Engineer: The target is the bacterial Tol-pal system protein YbgF: MMQKASYAEATAAFSDFLQRNPNDSLADNARYWLGESYYARSDYPRAAETFLDAYEKNKTGPKAPDTLLKLGMALGKLDKKKEACASFRELSRSFPNATAQIKDKAAQESQRIGCS

The starting minibinder is: MSAAERAESRRKARRLLESMMREEWERFGLTEAERERYVDENLDEFFEILPGTDPEPFRDLIAAIAQ

Modelled complex:
């Protein structure tokens, strides 16, 4: 099983999709999955950059709550506590209708890193 | 592409998605039912992006998943 090689190929596929189709209806989802592929590879700097860019490009899309959760998680991996906590707070503030599962994950990560 | 070929590619995409998310699912303690729901909600969009409009970048990815 070639998990790390597969993640790198997934990164290239999502990146190529975005280069060819920057305004496609799936572009927001592709940005999210690009960030996830960097995260799966433990490339937390690129994951955080990608998730932030995804959120900035569409703050109201269906992936926006998931994107803020993952941005906070990636920033936590980078020991950027204040920024991670800000991302979780933005999720709570801007997406009160996010699924309970997403909200619970954000609360767990906030508590683990000591947000307040 | 035949229906059978697309179904095979979709099964491969499912395995990749599961592999990418497994560590997070374990971290947050998702049950099997919750993992299945995640896949049901995300697989179609994930799969639609992976095939793309240019098959050459995706060929090695599909082969790697088929292991």
């Amino acid at each position: 099983m070639m998990q790390k090689a597969s993640y790198a190929e997934a990164t290239a596929a999502f990146s190529d999709f975005l280069q060819r189709n920057p305004n496609d209806s799936l572009a927001d989802n592709a940005r999210y999955w690009l960030g996830e592929s960097y995260y799966a590879r433990s490339d937390y700097p690129r994951a955080a950059e990608t998730f932030l860019d995804a959120y900035e490009k569409n703050k109201t899309g269906p992936k926006a709550p998931d994107t803020l959760l993952k941005l906070g998680m990636a920033l936590g991996k980078l020991d950027k506590k204040k920024e991670a906590c800000a991302s979780f707070r933005e999720l709570s503030r801007s997406f009160p209708n996010a699924t309970a599962q997403i909200k619970d994950k954000a609360a767990q990560e906030s508590q683990r890193i000591g947000c307040s | 592409m035949s229906a059978a070929e697309r179904a095979e590619s979709r099964r491969k995409a499912r395995r990749l998605l599961e592999s990418m998310m497994r560590e997070e699912w374990e971290r947050f303690g998702l049950t099997e039912a919750e993992r299945e729901r995640y896949v049901d909600e995300n697989l179609d969009e994930f799969f639609e992006i992976l095939p793309g409009t240019d098959p050459e970048p995706f060929r090695d990815l599909i082969a790697a998943i088929a292991q």

Analyst: Every structure and binding effect here is computed, not measured.

Engineer: Binder Asn42, in helix 2, packs against target Trp33 and hydrogen-bonds to Lys63, while terminal Gln67 grazes target Met2. With Asn42 to Gln and Gln67 to Glu, would binding suffer?

Analyst: Yes, it is predicted to suffer, and no reliable pose emerges. The longer amide may miss Lys63, but either substitution could be responsible.

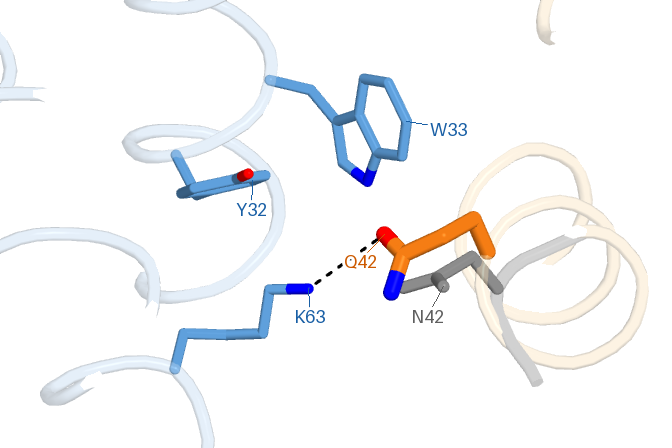
Asn42 to Gln near target Tyr32, Trp33 and Lys63, with the old side chain gray, the new one orange and target residues blue. Only one of the repeated predictions is pictured each time, with dashes for its possible hydrogen bonds; the text counts only contacts that most of the models share.

Engineer: In helix 1, Ser19 hydrogen-bonds to target Tyr7, and Glu24 pairs with target Lys70 and Lys105 near the like-charged Glu36. Do Ser19 to Asp and Glu24 to Asp sacrifice binding strength?

Analyst: No, predicted strength improves, making this the working design. Asp19 packs against Tyr7, retaining a backbone hydrogen bond. Asp24 keeps only the Lys70 salt bridge, and binder Arg27 gains packing on target Glu109. This variant alone can't apportion the credit.

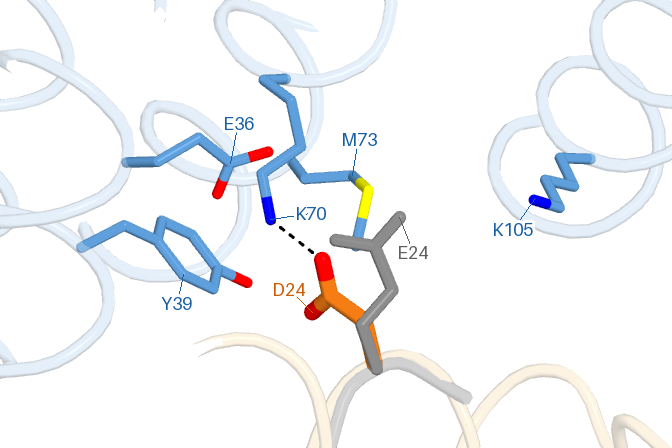
Glu24 to Asp near target Glu36, Lys70 and Lys105.

Engineer: Arg27, in helix 1, forms a salt bridge with target Glu109 and packs against Arg112, despite like charges there and at Lys77. Does Arg27 to Trp improve binding?

Analyst: No, modelled binding worsens and the placement becomes uncertain. A neutral ring can't replace the salt bridge, which may outweigh any relief from repulsion.

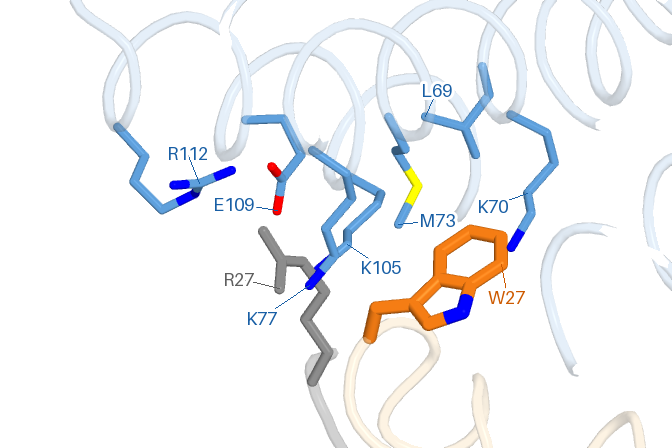
Arg27 to Trp near target Lys77, Glu109 and Arg112.

Engineer: Tyr38, in helix 2, rests against target Trp33. Assume Tyr38 to Leu. Is binding predicted to drop?

Analyst: Yes, sharply, leaving no dependable pose. Leucine is hydrophobic, but probably can't reproduce the broad aromatic contact with tryptophan.

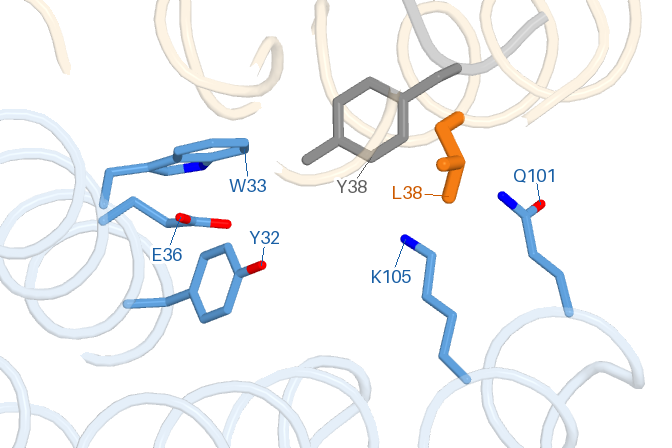
Tyr38 to Leu near target Tyr32, Trp33 and Glu36.

Engineer: In helix 1, Met20 nestles among target Tyr7, Glu36, Ser37 and Ala40, while Arg22 brushes target Gln3. What consequence do Met20 to Tyr and Arg22 to Tyr have?

Analyst: Predicted binding becomes much weaker, with no settled arrangement. A rigid ring may not fit where flexible methionine does, though the substitutions aren't separated.

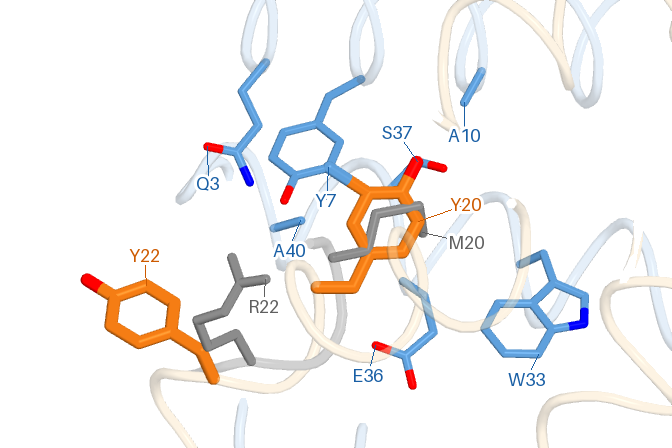
Met20 to Tyr and Arg22 to Tyr near target Gln3, Tyr7, Glu36, Ser37 and Ala40.

Engineer: Asn42 still contacts target Trp33 and Lys63, and Gln67 skims Met2. Is my colleague correct that Asn42 to Ile with Gln67 to Val binds more poorly than the working design?

Analyst: Yes, far more poorly in the predictions, which can't place it reliably. Isoleucine's side chain can't hydrogen-bond to Lys63. Both variants at 42 also change 67, however, so asparagine's importance remains an inference.

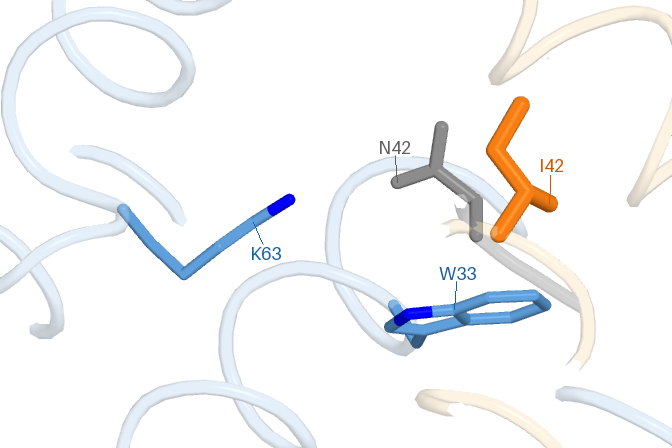
Asn42 to Ile near target Trp33 and Lys63.

Engineer: Arg27 pairs with target Glu109. Glu45, in helix 2, packs against target Asn29, hydrogen-bonds to Trp33 and pairs with Lys63. With Arg27 to Thr and Glu45 to Trp, would binding suffer?

Analyst: Yes, heavily by prediction, and the docking is unresolved. Both salt-bridging charges disappear, and either loss could matter.

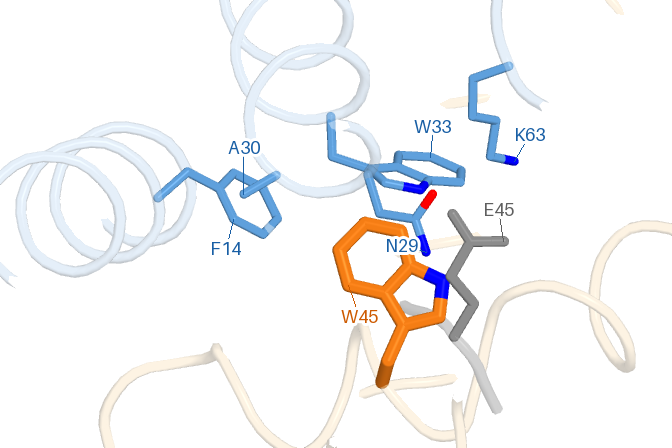
Glu45 to Trp near target Asn29, Trp33 and Lys63.

Engineer: Ile49, in helix 2, packs against target Phe14, Leu26, Asn29 and Ala30. Does Ile49 to Ala sacrifice binding strength?

Analyst: Yes, much predicted strength is lost, along with any trustworthy pose. A methyl group probably leaves this largely hydrophobic pocket underfilled.

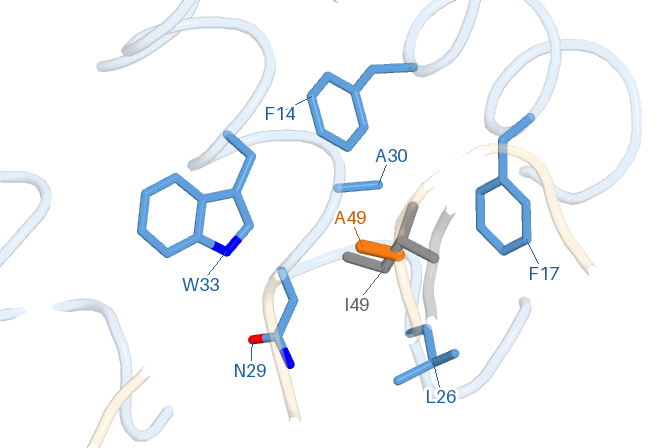
Ile49 to Ala near target Phe14, Leu26, Asn29 and Ala30.

Engineer: Glu45 contacts target Asn29, Trp33 and Lys63. Does Glu45 to Tyr alone improve binding?

Analyst: No, computed binding is far worse, with no convincing complex. Like tryptophan, tyrosine adds bulk and removes the charge, suggesting this site prefers a carboxylate linking Trp33 and Lys63.

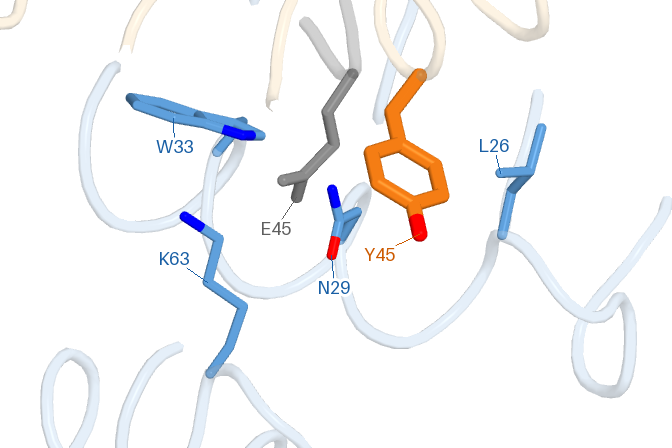
Glu45 to Tyr near target Asn29, Trp33 and Lys63.

Engineer: Glu48, in helix 2, leans on target Leu26. Assume Glu48 to Ala. Is binding predicted to drop?

Analyst: No, it's predicted to rise substantially, and this becomes the working design. Ala48 makes no lasting target contact, and binder Ile49 loses touch with target Asn29, so contacts don't explain the gain. Alanine may stabilize the helix or avoid placing a charge against leucine.

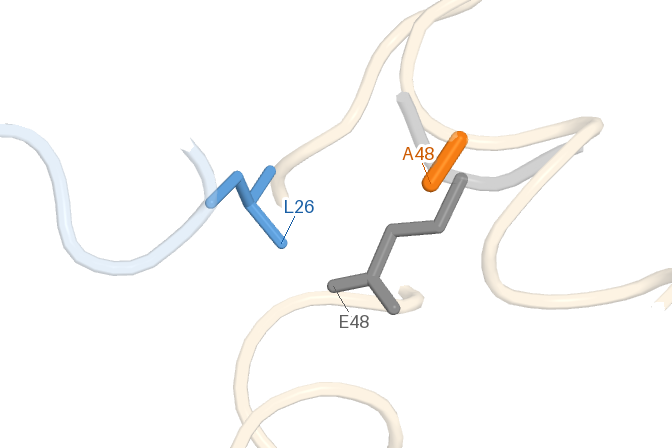
Glu48 to Ala beside target Leu26.

Engineer: Asp24 pairs with target Lys70, close to Glu36. What consequence does the reversal, Asp24 to Glu, have?

Analyst: Predicted binding becomes weaker. Glu24 regains target Lys105 and packs against Met73, while binder Asp19 loses its packing on target Tyr7. The shorter acid may let helix 1 sit better, so added contacts need not help.

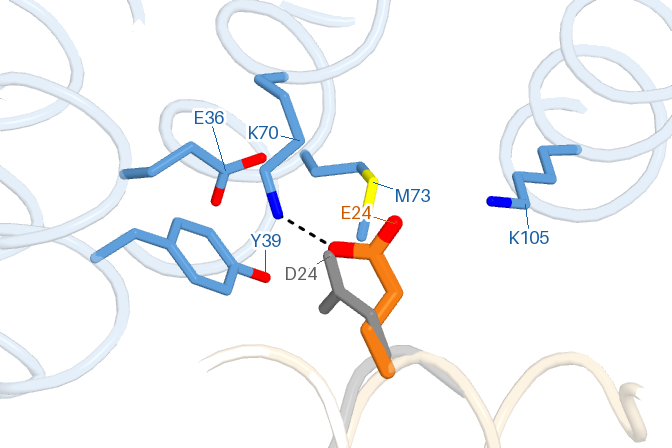
Asp24 to Glu near target Glu36, Lys70, Met73 and Lys105.

Engineer: Asp24 retains its target Lys70 pairing, and Ala66, in helix 3, has no stable target contact. My colleague expects Asp24 to Glu with Ala66 to Asp to bind more poorly. Is that so?

Analyst: The predictions agree. Glu24 again reaches target Lys105 and Met73, and Asp66 finds no partner. Binder Met20 and Ile49 gain contacts, but Arg27 stops packing against target Arg112. Glu24 also hurts alone, making it the likelier cause.

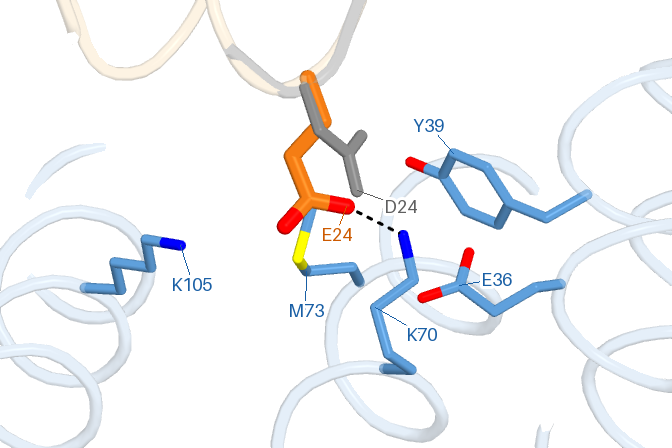
Asp24 to Glu near target Lys70, Met73 and Lys105.

Engineer: Pro57, in helix 3, has no persistent target contact. With Pro57 to Ile, would binding suffer?

Analyst: No, predicted binding improves greatly, giving a new working design. Ile57 packs against target Ala12, Ala13 and Asp16. In the adjoining binder loop, Thr53 gains packing on Ala13 and Asp54 a backbone hydrogen bond to Asp16, though Asp19 and Ile49 each shed a contact. Isoleucine probably covers the flat alanine patch and helps seat the loop.

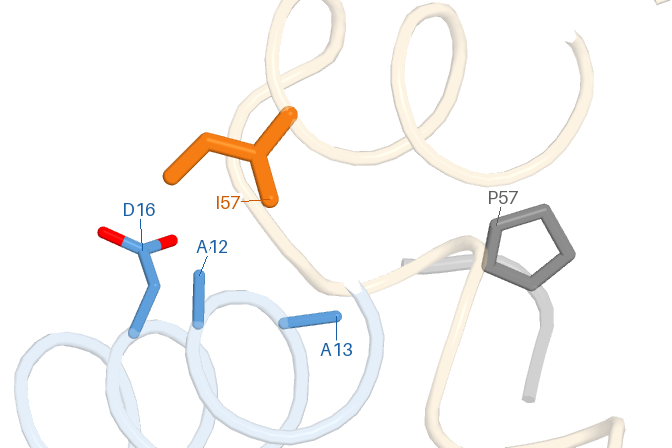
Pro57 to Ile near target Ala12, Ala13 and Asp16, with the old binder laid onto the new pose.

Engineer: Leu61, in helix 3, lies against target Glu9 and Ala10. Does Leu61 to Val sacrifice binding strength?

Analyst: Yes, predicted strength falls. Val61 touches only Glu9, probably being too short to reach Ala10.

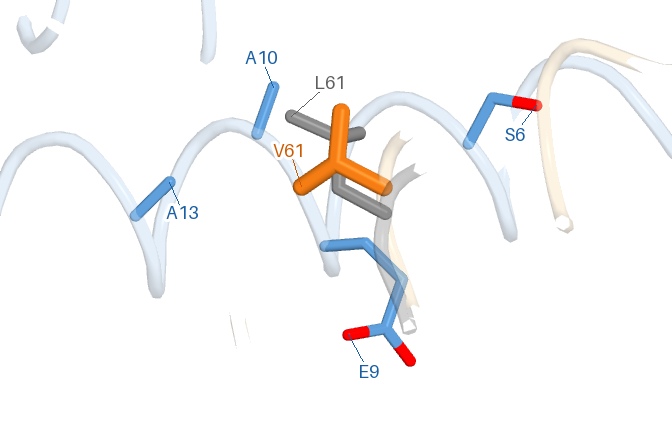
Leu61 to Val near target Glu9 and Ala10.

Engineer: Arg15, in helix 1, doesn't consistently touch the target. Does Arg15 to Lys improve binding?

Analyst: No, it's predicted to be roughly neutral and isn't kept. Lys15 meets target Met1, but that peripheral contact apparently adds little.

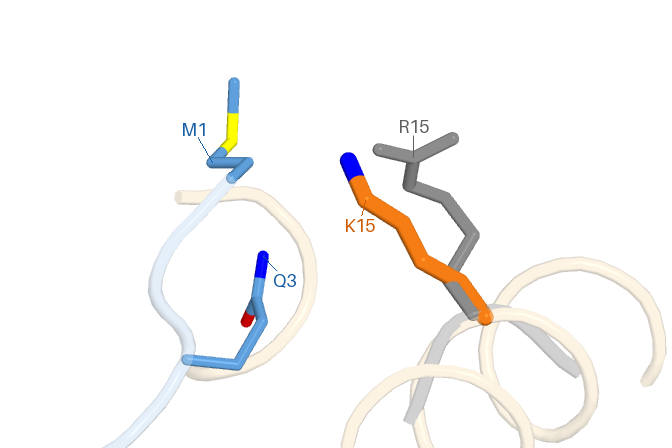
Arg15 to Lys near target Met1 and Gln3.

Engineer: In the binder's loops, Leu30 grazes target Lys105, while Thr53 packs against and hydrogen-bonds to target Asp16 and Ala13, the latter through its backbone. Assume Leu30 to Tyr and Thr53 to Val. Is binding predicted to drop?

Analyst: No, it's predicted to stay about level, so the working design stands. Tyr30 packs against Lys105 and hydrogen-bonds to it. Val53 touches target Ala13 and Phe17 but lacks threonine's hydroxyl, and binder Glu45 loses its hydrogen bond to target Trp33. Gains and losses may cancel.

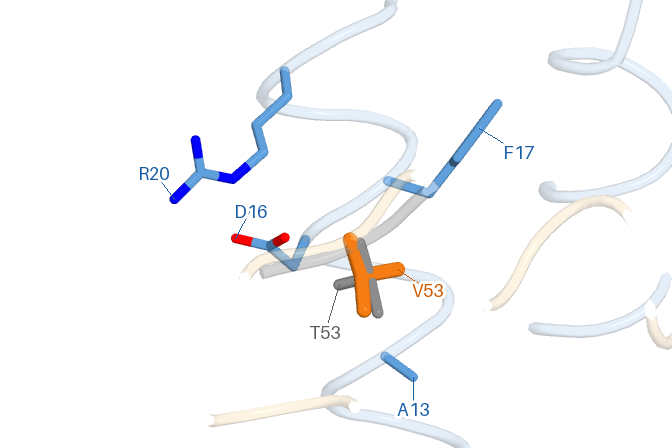
Thr53 to Val near target Ala13, Asp16 and Phe17.

Engineer: Which design is best overall?

Analyst: The one carrying Ser19 to Asp, Glu24 to Asp, Glu48 to Ala and Pro57 to Ile, predicted to bind far better than the start: MSAAERAESRRKARRLLEDMMREDWERFGLTEAERERYVDENLDEFFAILPGTDPEIFRDLIAAIAQ

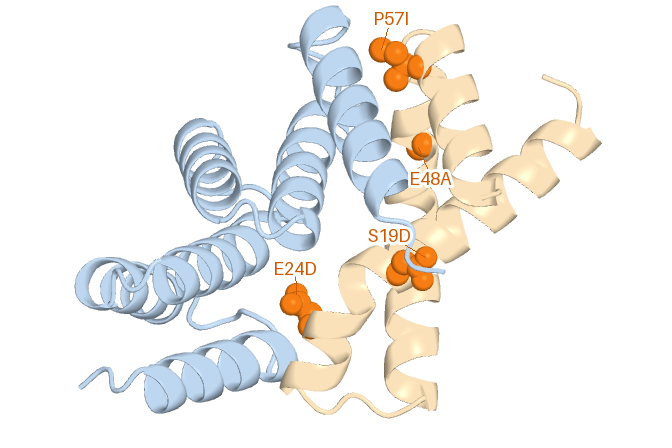
The final complex, with the target pale blue, the binder pale orange and side chains differing from the start as orange spheres.

Engineer: What does this target want from a binder?

Analyst: The predictions favor substantial hydrophobic side chains: Ile49 in the pocket by target Phe14 and Leu26, Ile57 over Ala12 and Ala13, Leu61 reaching Ala10, and aromatic Tyr38 against Trp33. They also favor charges with partners: Glu45 for target Lys63, Arg27 for Glu109, and the short Asp24 for Lys70. Binder position 48 does better with alanine than glutamate. Met20 and Asn42 look worth keeping, though neither is changed alone. The predictions argue against shrinking side chains at 38, 49 or 61, putting aromatics at 27 or 45, and lengthening the acid at 24.